Engineer: The target is a maleylpyruvate isomerase family mycothiol-dependent enzyme from Tessaracoccus: MTLSRELRTQLIAAMREAGPLAQTACSGWRVQDLAAHLWVREHRLRALPGIGCPRFAGLTARLQQEALHGLGFEALLEDLRRPAGVLRVLDKVVNPAEYYIHLEDVLRPQGRRAALTPQQAQVLRIPMLLLAKRTQRSTGVRLVVTPAGGHSRNLGSGQQVVYVEGPTQELLLHFSGRESDVLVTAEDPEKYLANVKGL

The starting nanobody, numbered sequentially along its chain: QVQLQESGGGLVQAGGSLRLSCAASGYTDGFDVVGWYRQAPGKEREFVAAIFWFGDTIYADSVKGRFTISRDNAKNTVYLQMNSLKPEDTAVYYCAAIEDLFTRPEYWGQGTQVTVSS

The two are predicted to dock like this:
Amino acid sequence: MTLSRELRTQLIAAMREAGPLAQTACSGWRVQDLAAHLWVREHRLRALPGIGCPRFAGLTARLQQEALHGLGFEALLEDLRRPAGVLRVLDKVVNPAEYYIHLEDVLRPQGRRAALTPQQAQVLRIPMLLLAKRTQRSTGVRLVVTPAGGHSRNLGSGQQVVYVEGPTQELLLHFSGRESDVLVTAEDPEKYLANVKGL
Amino acid sequence: QVQLQESGGGLVQAGGSLRLSCAASGYTDGFDVVGWYRQAPGKEREFVAAIFWFGDTIYADSVKGRFTISRDNAKNTVYLQMNSLKPEDTAVYYCAAIEDLFTRPEYWGQGTQVTVSS
Repeated sequence: MTLSRELRTQLIAAMREAGPLAQTACSGWRVQDLAAHLWVREHRLRALPGIGCPRFAGLTARLQQEALHGLGFEALLEDLRRPAGVLRVLDKVVNPAEYYIHLEDVLRPQGRRAALTPQQAQVLRIPMLLLAKRTQRSTGVRLVVTPAGGHSRNLGSGQQVVYVEGPTQELLLHFSGRESDVLVTAEDPEKYLANVKGL
Repeated sequence: QVQLQESGGGLVQAGGSLRLSCAASGYTDGFDVVGWYRQAPGKEREFVAAIFWFGDTIYADSVKGRFTISRDNAKNTVYLQMNSLKPEDTAVYYCAAIEDLFTRPEYWGQGTQVTVSS
């Protein structure tokens, strides 16, 4: 009963409910593209670049189209019910974050949201901090991250200070380059937001 | 490009200790996470321990309290201290490292054999 398994189940159900042609929060990707992406990541490529919203041409795009064309949307979803073996070091850390982010990529364009218990949200703290490090590096600011009900964490030593506060799952979405319900406090919040890189 | 080299494996009696090292070479801006996996013959590779750039560690339940992961940033080396070794700890131990957990592939070492005799 891991969060990863629960979120994967919810993601598959959400993709099936939305249908293959529904838009996701990943620009240029419909639900069927997201399903193919997840399938290729697990079955063809161990080190799939761009775990979030990959925009690769060439091999990755070809493999995704081959999977979609060859299996079709419903068969892709059925195969996704069974997780493949260990695909990457620390998949237990990455997978809950990936599944949560992509679940919200399907749900939020439809005006819906995933619900997490406080214990489930705590599982996302490590991947959230890893993404926050990426944001700190791309913006060069001193980034002060405060999860709801948690302690602040300082990242970097830049002259401009940016405070970002909110529930852990909203922070995860923010640092993945998605819109989310976080509070940003800075001298120039629009400059900061313009430099937050997505997955 | 980035290469990982494990060392410190060997034969040890049950109850004994070993320290494994994982040295990284090649260009990198640093790793988000470095971890250890192990694989016994005929079994799937399993997670052992990991250390993140911010110092947090995680352990498989089977090794908690017996194994300790640590790092020396000056030497670009991660250590796995293995105490109270049991025959079931016998495996090839692999170091793995990821520069960016979400966007980059992992690098793997070649492995080092640990054999625990009863």

The structures and binding effects we discuss, however plausible, are computed rather than measured.

If F31I+D56I were the only change to this first template, would predicted binding stay the same?

Analyst: Yes, about the same, so neither substitution is kept. Binder residue 31, in CDR1, only grazes target Lys133 either way. In CDR2, Asp56's salt bridge to target Arg125 gives way to isoleucine packing against Ile126, while three framework residues lose their packing on target Val89 and Leu90. The gains and losses may cancel.

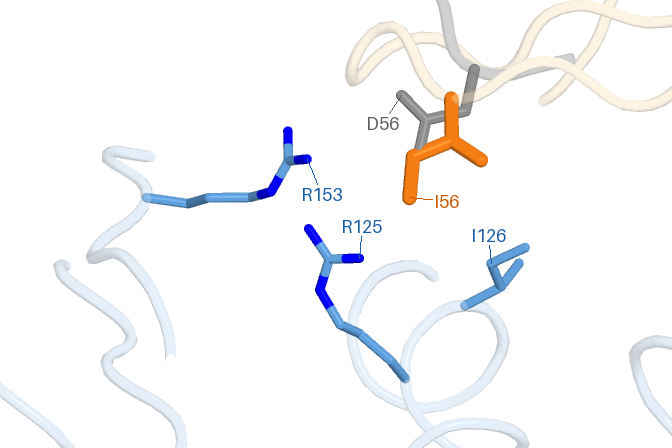
D56I beside target Arg125, Ile126 and Arg153, with the old side chain gray, the new one orange and target residues blue. The close-ups each come from a single predicted structure, whose polar contacts are dashed; only those that persist from model to model count as bonds in the text.

Engineer: Is predicted binding better after R104F, or not?

Analyst: Not better; essentially unchanged, and the template stays. Arg104, in CDR3, only brushes target Arg88. Phenylalanine rests against target Pro49 instead, but that new contact apparently adds little.

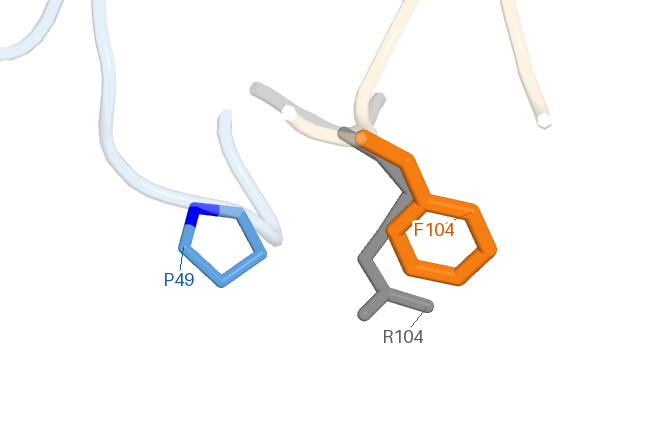
R104F beside target Pro49.

Engineer: Does F54W weaken binding in the model?

Analyst: Yes, it does, so it is dropped. Phe54, in CDR2, lies against the hydrophobic target residues Ile126, Leu129 and Leu130. Tryptophan yields no reliable pose. Its larger ring may not fit there, though that is an inference.

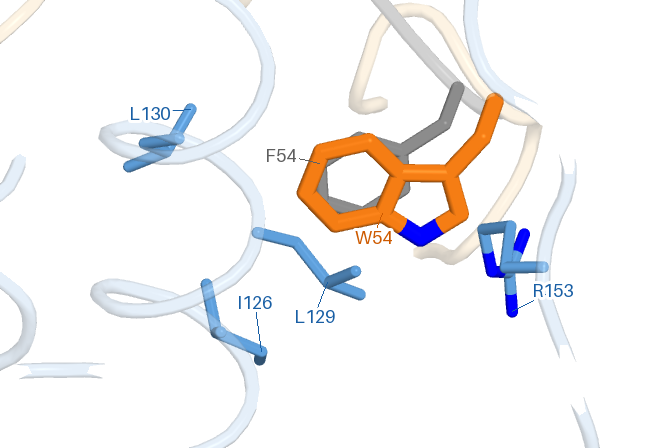
F54W with target Ile126, Leu129, Leu130 and Arg153.

Engineer: Does A50S+D100K represent a predicted improvement?

Analyst: No, a regression, and we discard it. In CDR3, Asp100 forms a salt bridge with target Arg134, whereas lysine puts a positive charge near Arg137. In CDR2, Ala50's faint contact with target Leu90 disappears with serine, and framework Phe47 also leaves Leu90. Either substitution could be responsible.

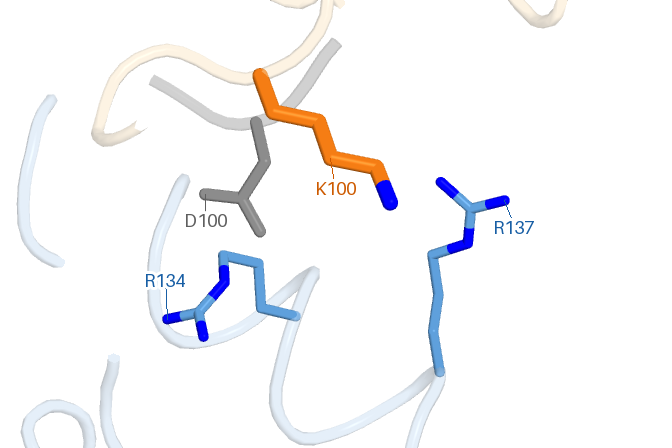
D100K near target Arg134 and Arg137.

Engineer: Is the computed effect of R104G on affinity positive, negative or null?

Analyst: Positive, and this becomes the template. The contacts don't explain it: Arg104 hardly reaches target Arg88, glycine has no stable contact, and binder Phe102 loses its packing against Leu130. Since phenylalanine at 104 made no difference, removing the charge seems insufficient. Glycine's small size or flexibility may suit the CDR3 loop.

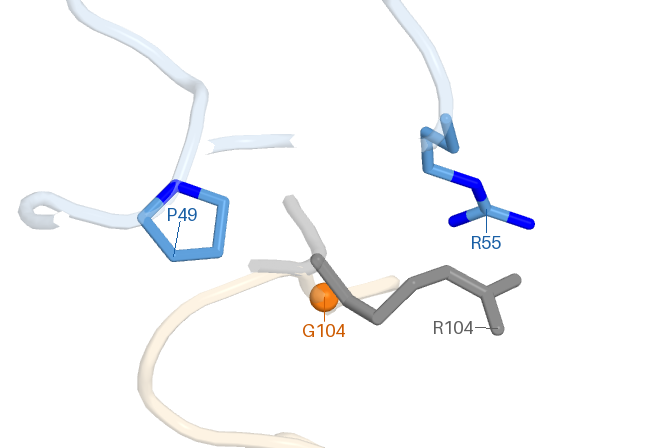
R104G with target Pro49 and Arg55.

Engineer: Should I prioritize F102L when choosing which binders to make?

Analyst: No, deprioritize it; predicted binding falls. Phe102, in CDR3, nestles among target Ile51, Pro127, Leu131 and Leu199. Leucine keeps only Leu199 of these and leans against Arg134. It is still hydrophobic, but probably lacks the breadth to fill this site.

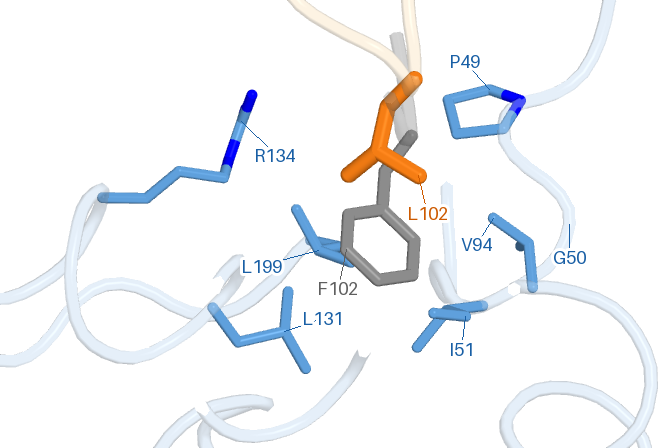
F102L among target Ile51, Leu131, Arg134 and Leu199.

Engineer: If F102G+E106F were the only difference from the template, would modelled binding hold steady?

Analyst: No, it would drop sharply, so the template stands. No dependable pose emerges. Glycine removes the Phe102 ring from its hydrophobic site, while Glu106, also in CDR3, had only skimmed target Ala47 and Val89. Losing the ring is the likelier cause, although this round doesn't isolate it.

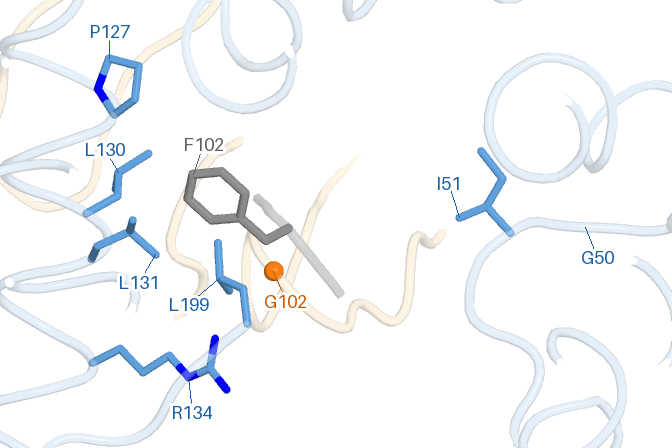
F102G with target Ile51, Pro127, Leu131 and Leu199.

Engineer: Is binding expected to be better after L101A+E106A?

Analyst: Not better; about level, so the pair is not adopted. Leu101, in CDR3, touches target Leu90, Val93, Val94 and Leu130, and alanine retains only Leu130. Position 106 remains marginal, now grazing target Gly50. Binder Phe47 and Phe52 also lose some packing, but Asp32, in CDR1, gains a salt bridge to target Arg137, which may compensate.

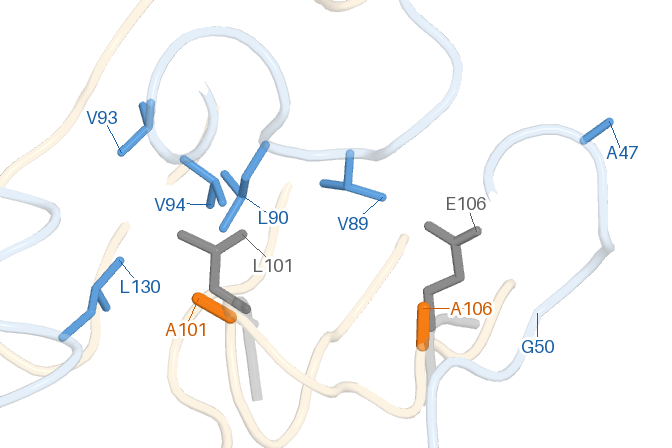
L101A and E106A with target Gly50, Leu90, Val93, Val94 and Leu130.

Engineer: Does T103V+E106S weaken predicted binding?

Analyst: Yes, it does, and both are left behind. CDR3 residue 103 only skims the target around Gly52 and Arg134 as either threonine or valine, and Ser106 makes no lasting contact. Binder Phe102 regains Leu130, but Asp32 loses its salt bridge to target Lys133, so the cost may be indirect.

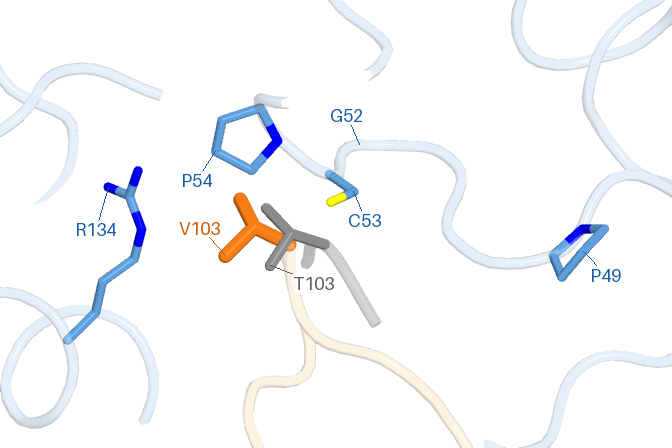
T103V near target Pro49, Gly52, Cys53, Pro54 and Arg134.

Engineer: Is D100Y+L101A an improvement in the predictions?

Analyst: Yes, an improvement, and both enter the template. Position 100 trades its salt bridge with target Arg134 for tyrosine packing against Arg137; aromatic rings often sit well against arginine. Ala101 again keeps only Leu130. Elsewhere, binder Asp32 pairs with Arg137, Ile98 reaches Leu90 and Phe102 reaches Leu130, while Phe47 leaves Leu90. L101A brought no gain alongside E106A, which points toward the tyrosine, but the two may act together.

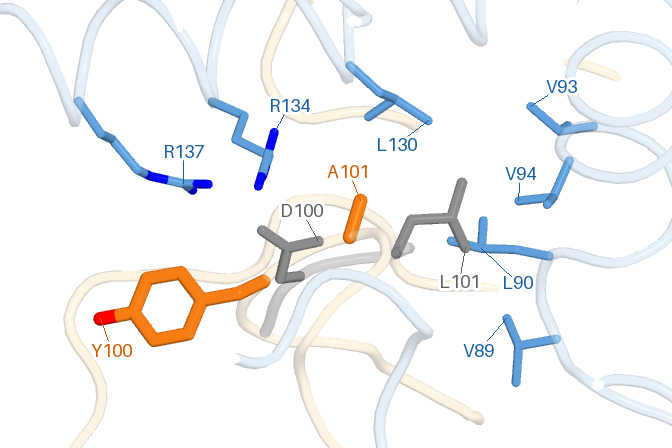
D100Y and L101A with target Leu90, Val94, Leu130, Arg134 and Arg137.

Engineer: Is the expected effect of F54E+F102D on affinity positive, negative or null?

Analyst: Strongly negative, so we keep the template. Glu54 forms a salt bridge with target Arg153, and Asp102 forms one with Arg134. But Phe54's packing against Ile126, Leu129 and Leu130 is gone, as is Phe102's against Val94, Leu130, Leu131 and Leu199, along with backbone hydrogen bonds at both positions. Exposed charge pairs seem a poor exchange for buried hydrophobic surface.

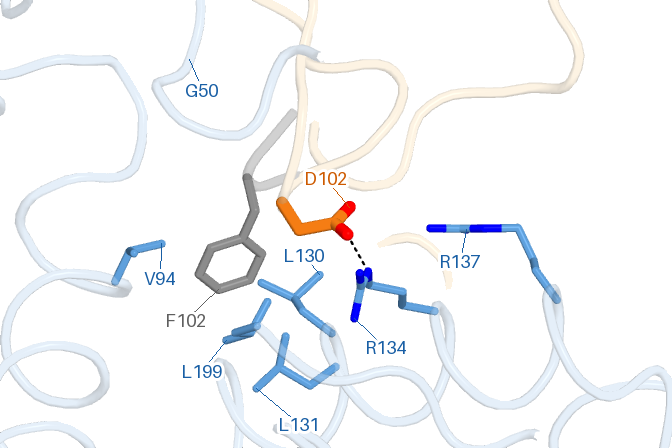
F102D with target Val94, Leu130, Leu131, Arg134 and Leu199.

Engineer: Should F54L+Y100K be a priority to make?

Analyst: No particular reason; computed binding is about unchanged, as is our template. Leu54 trades the hydrophobic patch for packing against target Arg153, while binder Trp53 takes up Leu129 and Leu130, perhaps covering the loss. Lys100 lies along target Arg137, as tyrosine did. Lysine is therefore tolerated in this setting, which cautions against blaming the A50S+D100K result on charge alone.

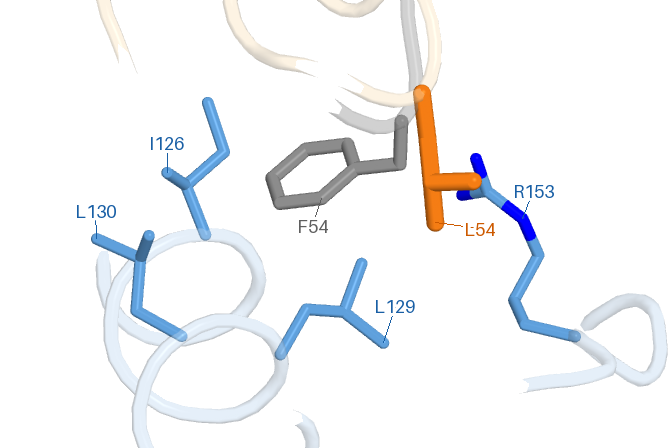
F54L with target Ile126, Leu129, Leu130 and Arg153.

Engineer: With I98N as the only difference, would predicted binding remain the same?

Analyst: No, it would fall steeply, so isoleucine stays. Ile98, in CDR3, sits against target Val89 and Leu90, while polar asparagine scarcely reaches Leu90. The pose moves, framework Tyr37 loses its hydrogen bond to the Val89 backbone, and binder Tyr100 switches from Arg137 to Arg134. This hydrophobic contact probably helps seat the whole nanobody.

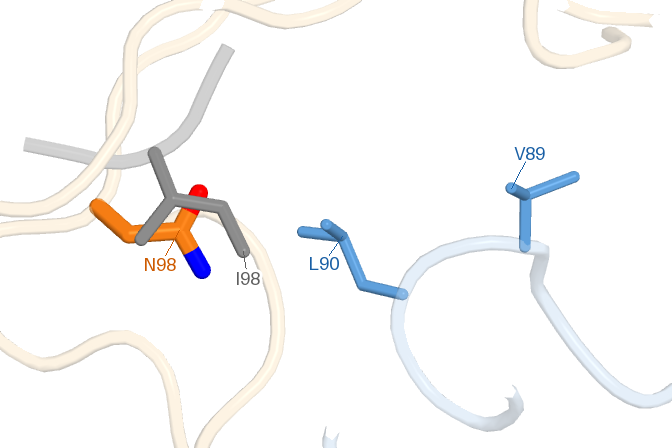
I98N beside target Val89 and Leu90.

Engineer: Is modelled binding better after W53F+I58F, or not?

Analyst: Better, yes, and this is the new template. Both sit in CDR2. Phe53 keeps tryptophan's contact with target Lys133 but gives up Leu155. Ile58 only brushed target Val93 and Ile126, whereas Phe58 packs against both and against Val89. The binder repositions, bringing Phe47 and Phe52 onto Val89 and Phe54 onto Lys133, at the cost of the Asp32 bridge to Arg137, Val33's packing and Tyr37's hydrogen bond. Fuller coverage of the hydrophobic surface plausibly helps, though the credit can't be divided.

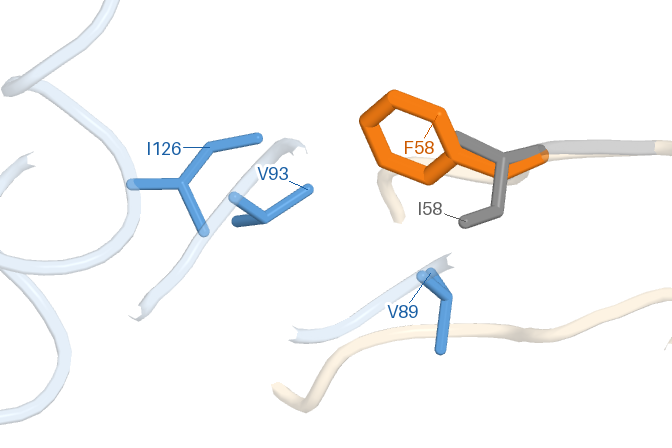
I58F with target Val89, Val93 and Ile126, the old binder laid onto the new pose.

Engineer: Does F54Y+F102D weaken predicted binding?

Analyst: Yes, severely, so it is dropped. Tyr54 preserves most of phenylalanine's contacts, losing only target Leu130. Asp102 pairs with target Arg134 but abandons Val94, Ala97, Glu98, Pro127, Leu131 and Leu199, plus a backbone hydrogen bond to Arg41. The pose changes, and binder Phe52 and Phe58 leave Val89. F102D is the likelier culprit, since it appears in two large declines and even leucine falls short there.

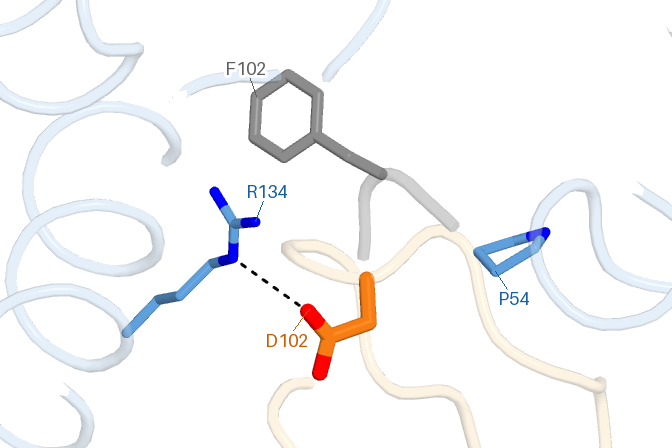
F102D with target Pro54 and Arg134, the old binder laid onto the new pose.

Engineer: Does G30S+F58I improve on the template in the model?

Analyst: No, it is a regression and isn't kept. Gly30, in CDR1, lightly touches target Lys133 and Arg137, and serine holds neither contact. Ile58 loses Val89 and again just grazes Val93 and Ile126. As the pose shifts, binder Phe52 and Phe54 lose packing too, despite some gains elsewhere. This supports a role for the Phe58 ring, though G30S may contribute.

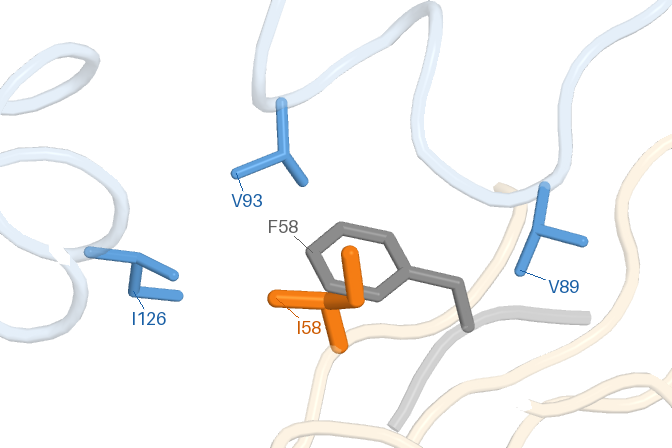
F58I with target Val89, Val93 and Ile126.

Engineer: Is the predicted effect of F53G+D56N positive, negative or null?

Analyst: Negative, by a wide margin, so the template is unchanged. Glycine removes the ring that rests on target Lys133. Asn56 still touches target Ile126, but without a charge it loses the Arg125 salt bridge. That bridge also vanished with F31I+D56I at no net cost, so I suspect F53G more, though that was an earlier template.

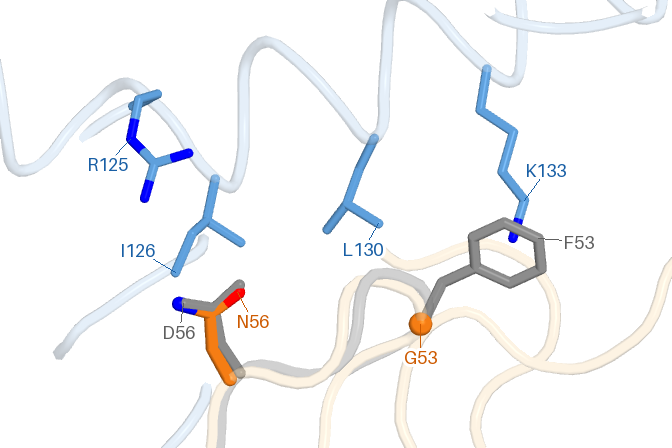
F53G and D56N with target Arg125, Ile126, Leu130 and Lys133.

Engineer: Which design comes out best overall?

Analyst: The one carrying W53F+I58F+D100Y+L101A+R104G. It is predicted to bind far better than the start, with a confidently modelled interface: QVQLQESGGGLVQAGGSLRLSCAASGYTDGFDVVGWYRQAPGKEREFVAAIFFFGDTFYADSVKGRFTISRDNAKNTVYLQMNSLKPEDTAVYYCAAIEYAFTGPEYWGQGTQVTVSS

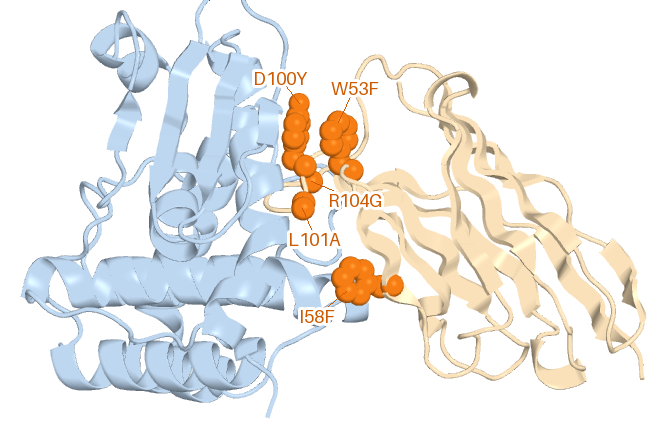
The final complex, with the target pale blue, the binder pale orange and side chains that differ from the start as orange spheres.

Engineer: What does this target want from a binder?

Analyst: The predictions favor hydrophobic, mostly aromatic side chains covering its helices. Binder Phe102 fills the site around target Val94, Pro127, Leu131 and Leu199, and every design replacing it fares worse. Hydrophobic Ile98 holds target Leu90. In CDR2, Phe52 and Phe58 cover target Val89, Val93 and Ile126, Phe53 meets Lys133, and Phe54 lies against Leu129, Leu130 and Leu155. Framework Tyr37 and Phe47 extend the surface over target Leu87 and Val89.

At the edges, binder Asp32 and Asp56 complement target Lys133 and Arg125, though the Asp56 bridge looks replaceable. Glycine is favored at binder position 104, and alanine suffices at 101. Tyr100 arrives with a gain but has no firm contact in the final model, so its role is uncertain.

The predictions argue against shrinking Phe102, making Ile98 polar or enlarging Phe54 to tryptophan. Less directly, they also discourage removing the rings at 53 and 58, or trading hydrophobic packing for salt bridges to the target's arginines.